# Mutating a nanobody against a Streptomyces pyridoxamine 5'-phosphate oxidase family protein

The target, a pyridoxamine 5'-phosphate oxidase family protein from Streptomyces (possibly a single domain): MVQNNAFRALDRQECIGLLAKVPVGRVVYTRQALPAVLPVNFALDTDASVLLCTSATSDLVRAIDGSVVAFEGDEFDPVTRSGWSVVVTGRAAVVTDPAEHERLSRSGPGSWMPMRDEVFVRIASEVISGRELIGARAAL

The starting nanobody, numbered sequentially along its chain: QVQLQESGGGLVQAGGSLRLSCVASGRTFSTLVMVWFRQAPGKERKFVAAIGIGGTTYAESVKGRFTISRDNAKNTVHLQMNSLKPEDTAVYYCHSSDFRSGRSYWGKGTQVTVSS

Modelled complex:
């Protein structure tokens, strides 16, 4: 157990609200029996599942489709030494339902050019947890 | 370029109602998830409600009083706020992000003031 009076455990709704504020997080997965970490753009759905858009031929898709992974988002202010970290853990799967794929394909700015081989990956929110680092004495 | 514009804020007595709107402008804009946040004076911006593909979710403090809805034909998201309380006083922001580019879009905010 780490004793730090500045840390606070976050509930599910707090985790969702914090993740919704940031556009980039990190997928933590297993590659060749070793941990790997990859920064990714993402969106958070209302059930706290994590949505990724990438290439069908990417090494990421091959490594994570059908596997349990973690996704981590955070924000840290080095001046106040305060911030938060949220982890979503769950099964990653390529979106194969044609209606869902079509809805995801239409999302985003209208002038944006999607990749021709784009796929969407959903990480289910089977476990969500988070911690807040409180900078109550942060003036350093 | 995508811009978000909130409207519908104002002064209302406790127990009253307001309906906020968030219109996305620019070229064709379709969002996967639209989120309302609010920021009280001197406080951090806090989650209020979100609407996405699979439905809606709400902060505990607003459940049963606020309803988020979307009109995709008009690129508009609404927040119906009923049974307003003084603690709902804040600037309300709508937010969306583009998971292809990683860009975040925030409106300028609309002030809601609930008098006791």
């Amino acid at each position: 157990m780490v004793q730090n009076n500045a840390f606070r455990a976050l509930d599910r709704q707090e985790c969702i609200g914090l993740l919704a504020k940031v556009p980039v997080g990190r997928v933590v997965y297993t590659r060749q029996a070793l941990p790997a970490v990859l920064p990714v753009n993402f969106a958070l759905d209302t059930d706290a599942s994590v949505l990724l858009c990438t290439s069908a031929t990417s090494d990421l898709v091959r490594a994570i489709d059908g596997s349990v992974v973690a996704f981590e988002g955070d924000e840290f202010d080095p001046v106040t030494r305060s911030g938060w970290s949220v982890v979503v853990t769950g099964r990653a799967a390529v979106v194969t339902d044609p209606a869902e794929h079509e809805r995801l394909s239409r999302s985003g700015p209208g002038s944006w050019m999607p990749m021709r081989d784009e796929v969407f990956v959903r990480i289910a929110s089977e476990v969500i947890s988070g911690r807040e680092l409180i900078g109550a004495r942060a003036a350093l | 370029q995508v811009q978000l514009q909130e409207s519908g804020g104002g002064l209302v007595q406790a127990g009253g109602s307001l309906r906020l709107s968030c219109v996305a402008s620019g070229r064709t804009f379709s969002t996967l998830v639209m989120v309302w946040f609010r920021q009280a004076p001197g406080k951090e911006r806090k989650f209020v409600a979100a609407i996405g593909i699979g439905g809606t979710t709400y902060a505990e403090s607003v459940k049963g009083r606020f309803t988020i809805s979307r009109d995709n034909a008009k690129n508009t998201v609404h927040l119906q706020m009923n049974s307003l309380k003084p603690e709902d006083t804040a600037v309300y922001y709508c937010h969306s992000s583009d998971f292809r580019s990683g860009r975040s879009y925030w409106g300028k905010g609309t002030q809601v003031t609930v008098s006791s």

All structures and outcomes here were computed rather than measured, and real binding may differ.

## 1. V33→L

The V33→L mutant, in CDR1, was predicted to bind better than the starting nanobody. Valine had only grazed target L44 and D45, whereas leucine packed against both and reached T46, so its extra length probably filled spare room. Binder R27 also settled against target P109 and binder G54 gained a backbone hydrogen bond to target D45, although binder L32 left target L51. This mutant became the reference, the best design so far.

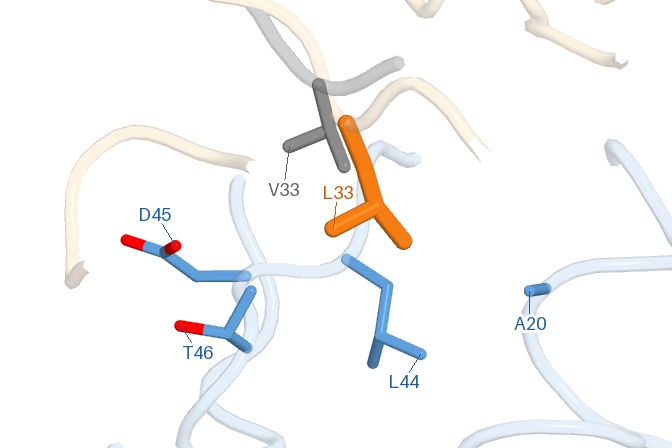
V33→L beside target A20, L44, D45 and T46, with the old side chain in gray, the new one in orange and target residues in blue. Only one of the repeated predictions is pictured each time, with dashes for its possible hydrogen bonds; the text follows the consensus of the predictions, so the two can differ.

## 2. H95→D

With H95→D in CDR3, predicted binding was greatly reduced. Histidine had hydrogen-bonded to the backbone of target A20, in a helix. The mutant could not be placed on the target with confidence, so any explanation is tentative, but a short carboxylate may be unable to replace that bond. H95 was retained.

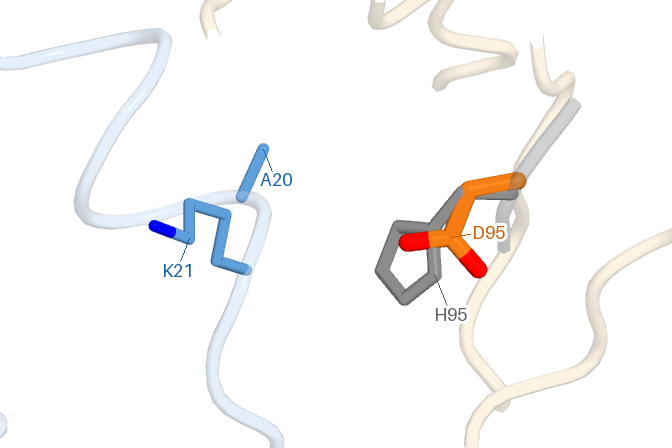
H95→D with target A20 and K21.

## 3. D98→E

The CDR3 mutation D98→E was predicted to be damaging. Aspartate had rested against target P109, and glutamate touched G108 as well. The contacts do not explain the loss, though a longer, more flexible acid may cost more to hold against a loop that offers no charged partner there. Aspartate stayed.

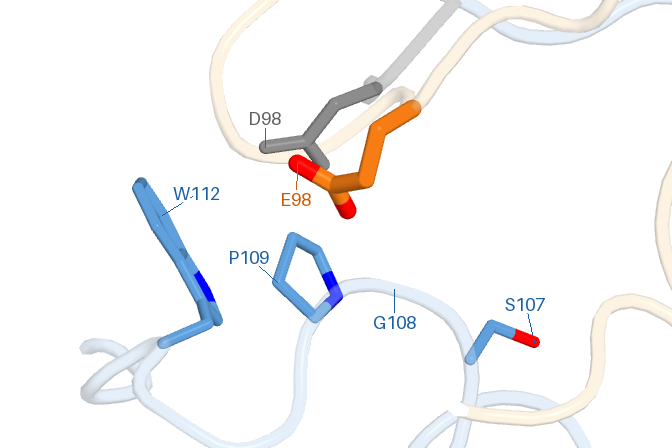
D98→E with target S107, G108, P109 and W112.

## 4. R27→Y

R27→Y, in CDR1, was expected to enhance affinity. Arginine had lain against target P109 and G110; tyrosine covered G108 and P109 instead, and binder S97 picked up contact with target P23. A flat aromatic ring plausibly suits the proline and exposed backbone of this loop better than a flexible, charged chain. Y27 joined L33 in the new reference.

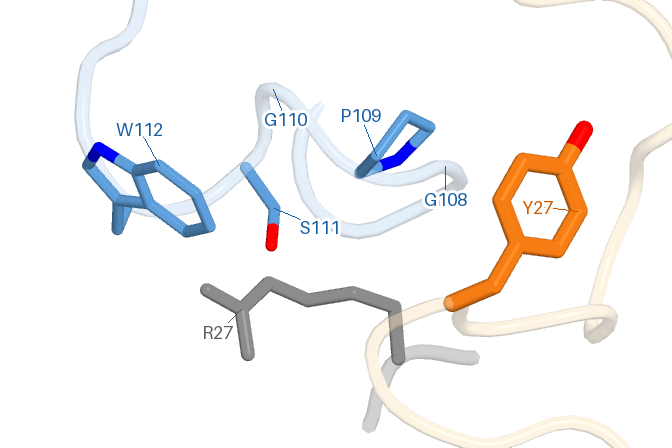
R27→Y beside the target stretch G108, P109, G110, S111 and W112.

## 5. L32→Y

For L32→Y, also in CDR1, the predicted effect was negative. Leucine by now sat against target S107, and tyrosine extended that contact to G108. The added contact does not account for the result; perhaps the larger, more rigid side chain fitted this part of the loop less comfortably. The reference kept L32.

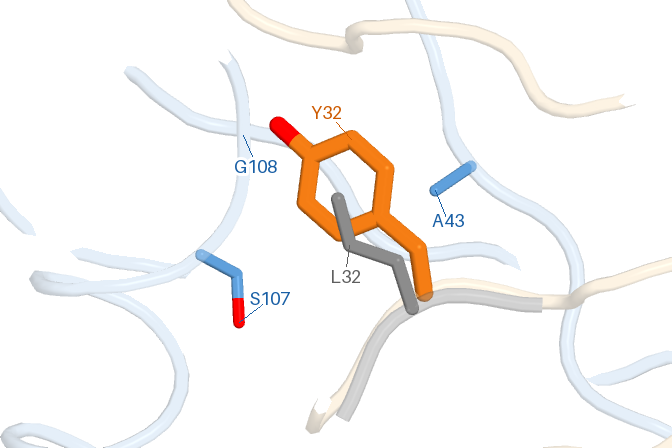
L32→Y with target A43, S107 and G108.

## 6. R103→E

Reversing a CDR3 charge with R103→E left predicted binding essentially unchanged. The binder's arginine had merely brushed target P23, and glutamate found no consistent partner, suggesting that charge matters little at this peripheral position. Binder S97 lost its contact with target P23, and binder T28 its backbone hydrogen bond to target G108, at no evident net cost. The mutation was not carried forward.

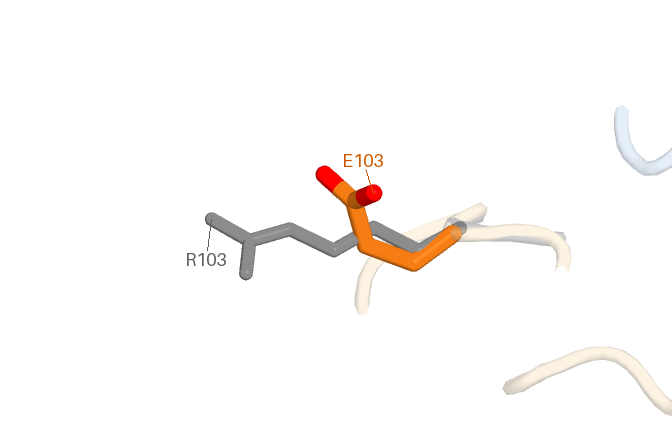
The binder mutation R103→E, with no target residue near enough to be drawn.

## 7. I53→V

In CDR2, I53→V was predicted to be tolerated, with no clear gain or loss. Both residues hydrogen-bonded to target D45 through their backbone, which probably explains why a methyl group could be spared. Binder R100 lost its bond to the backbone of target L104, apparently without consequence. Isoleucine remained in the reference.

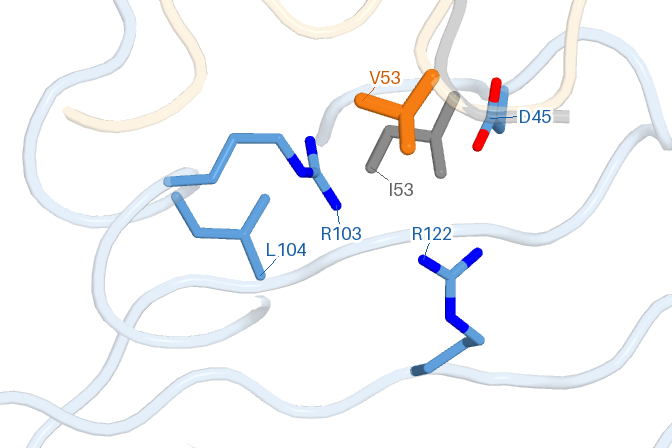
I53→V with target D45, R103, L104 and R122.

## 8. T57→I

The CDR2 mutant T57→I was predicted to bind about as well as the reference. Threonine had hydrogen-bonded to target Q13 and packed against T46. Isoleucine gave up the bond but packed against Q13, I16 and T46, while binder L33 and I53 lost their respective packing and backbone bond to target D45. New hydrophobic contact seems to have roughly offset these losses, and T57 stayed.

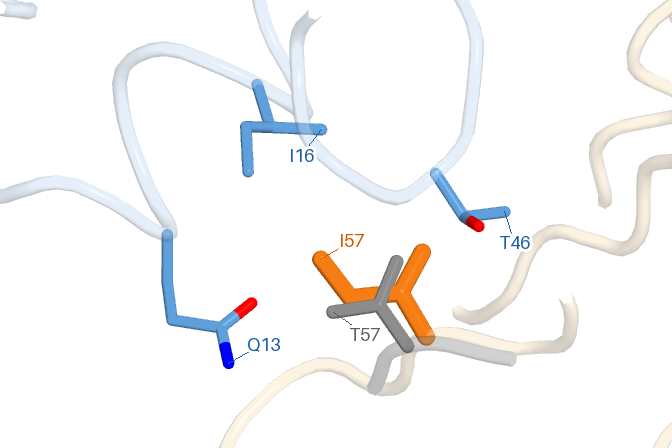
T57→I with target Q13, I16 and T46.

## 9. I51→N

I51→N, at the start of CDR2, was expected to reduce affinity. Neither residue did more than skim target T46, so the interface offers no explanation. Isoleucine here usually packs into the nanobody's own body, and a polar replacement may have supported CDR2 less well. The mutation was dropped.

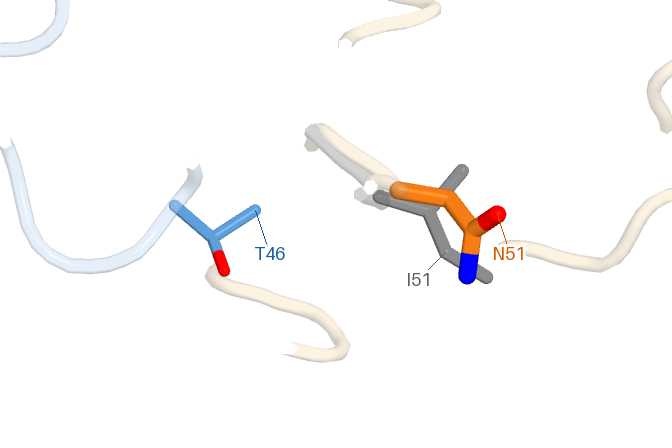
I51→N with target T46.

## 10. R100→Y

The R100→Y mutant, in CDR3, was predicted to bind far worse. Arginine had formed a salt bridge with target E118, hydrogen-bonded to the backbone of L104, S105 and S107, and packed against C53 and G110. Its own backbone bonded to target N41.

Tyrosine preserved the N41 bond and C53 contact and hydrogen-bonded to E118, but lost the rest; new packing of binder H95 on target K21 did not compensate. A lone hydroxyl presumably cannot replace a guanidinium group that pairs with an acid while donating to surrounding backbone carbonyls. R100 was kept.

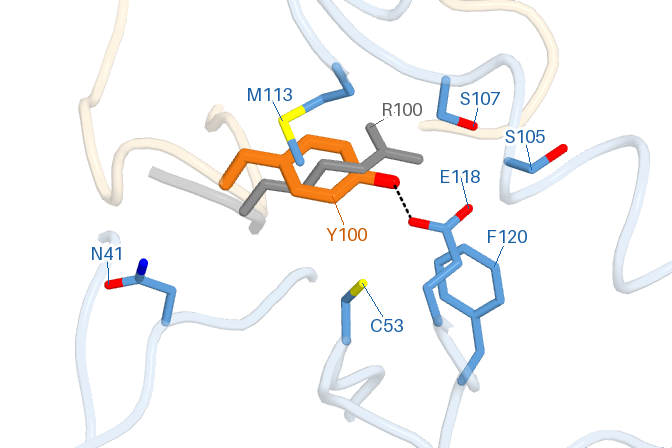
R100→Y among target N41, C53, S105, S107, M113, E118 and F120.

## 11. G54→A

Predicted binding was improved by G54→A in CDR2. Glycine had made backbone hydrogen bonds to target D45 and T46. Alanine kept the D45 bond, lost the one to T46 and added packing against D47. The methyl group probably supplied useful contact and may also have stiffened the loop. A54 was carried into the reference alongside Y27 and L33.

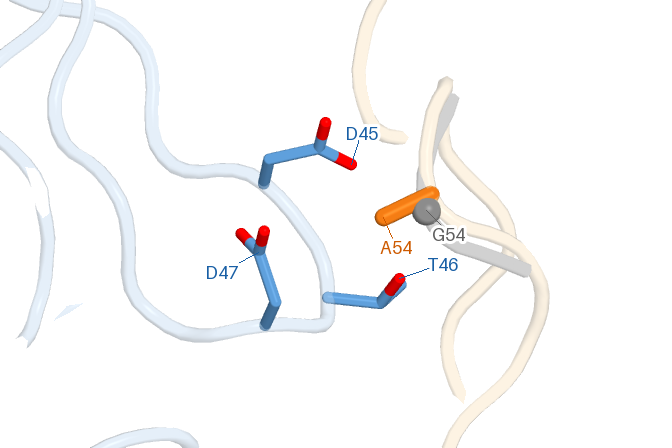
G54→A with target D45, T46 and D47.

## 12. G102→Y

G102→Y, in CDR3, was predicted to be damaging. Glycine had made only glancing contact with target P23 and N41. Tyrosine packed against V24 and N41 and formed a backbone hydrogen bond to N41, while binder R100 gained contact with target S111. These gains do not explain the outcome, and the cost may lie in fitting a bulky residue into the CDR3 loop. The reference was unchanged.

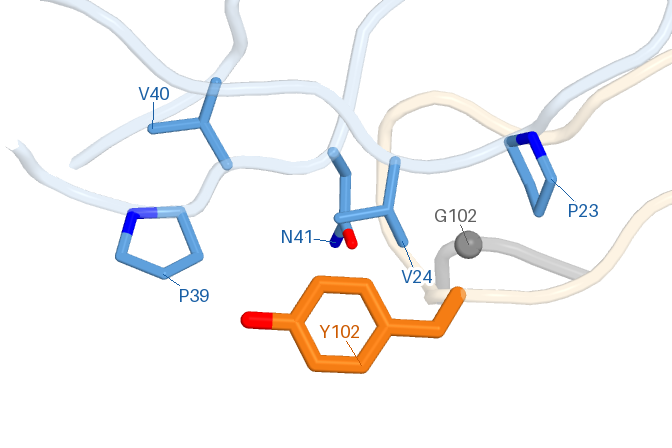
G102→Y with target P23, V24, P39, V40 and N41.

## 13. G55→T

The predicted effect of G55→T, in CDR2, was strongly negative. Glycine had bonded to target T46 through its backbone, and threonine also hydrogen-bonded to that residue. However, CDR1 lost the backbone bond from T28 to target G108, along with the packing of T31 on target R103 and of L33 on target D45. A side chain here may have shifted how the whole nanobody sat. Glycine was retained.

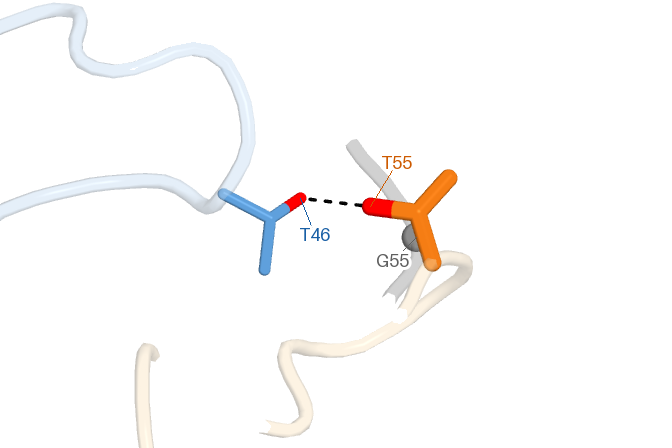
G55→T with target T46.

## 14. G102→H

The CDR3 mutant G102→H was predicted to bind worse. Where glycine had scarcely met target P23 and N41, histidine made a backbone hydrogen bond to N41, and binder R100 added packing against target G110 and S111. As with tyrosine, extra contacts accompanied a poorer prediction, suggesting that the loop needs glycine's flexibility or small size. G102 stayed.

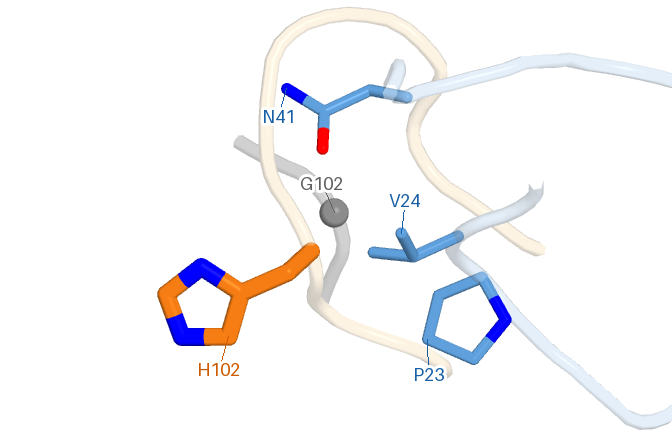
G102→H with target P23, V24 and N41.

## 15. G55→S

G55→S, in CDR2, was expected to reduce affinity sharply. Serine hydrogen-bonded to target T46, as glycine's backbone had, but binder I53 and A54 lost their backbone bonds to target D45. I53 also traded its packing on D45 for target R103. Since serine and threonine both fared so poorly, this turn probably needs a close approach or backbone geometry that glycine allows. The mutation was not adopted.

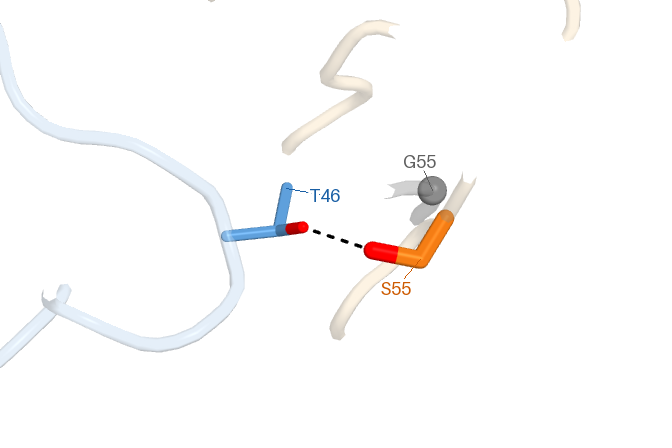
G55→S with target T46.

## The resulting design

The best design was the reference established by mutant 11, carrying R27→Y, V33→L and G54→A. It was predicted to bind far better than the starting nanobody, and its interface was modelled with confidence.

Its sequence: QVQLQESGGGLVQAGGSLRLSCVASGYTFSTLLMVWFRQAPGKERKFVAAIGIAGTTYAESVKGRFTISRDNAKNTVHLQMNSLKPEDTAVYYCHSSDFRSGRSYWGKGTQVTVSS

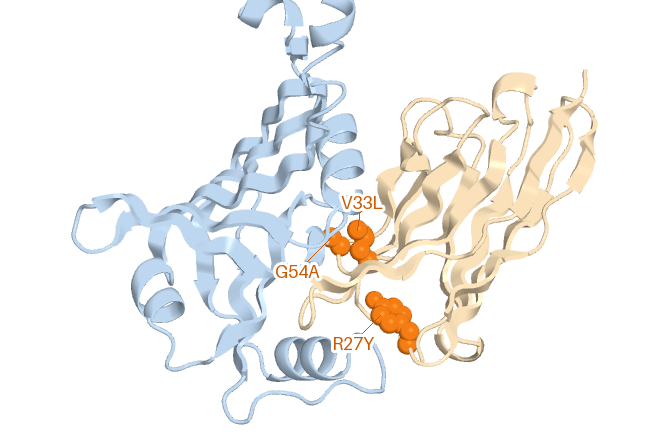
The whole final complex, with the target in pale blue, the binder in pale orange and side chains that differ from the start as orange spheres.

## What this target wants from a binder

The predictions favored a CDR3 anchored by arginine at 100, pairing with target E118 and bonding to the backbone of S105 and S107, and histidine at 95, bonding to the backbone of target A20. Binder F99 packed against target F42, A43, L51, C53 and F120, while framework F37 and F47 covered the target helix at G17, A20 and K21. These phenylalanines look important but were never mutated.

Along target L44 to D47, the predictions favored modest hydrophobic additions, leucine at binder 33 and alanine at 54, with the CDR2 backbone bonded to the target and glycine kept at 55. Over target G108 and P109, they favored an aromatic ring at binder 27 and the shorter acid at 98. Binder positions 53, 57 and 103 each tolerated the substitution tried.

The predictions argued most strongly against aspartate at binder 95, tyrosine at 100, and serine or threonine at 55. They also disfavored rings at 102, tyrosine at 32 and asparagine at 51. Added contacts alone were a poor guide, since several mutants touched more of the target yet were predicted to bind worse.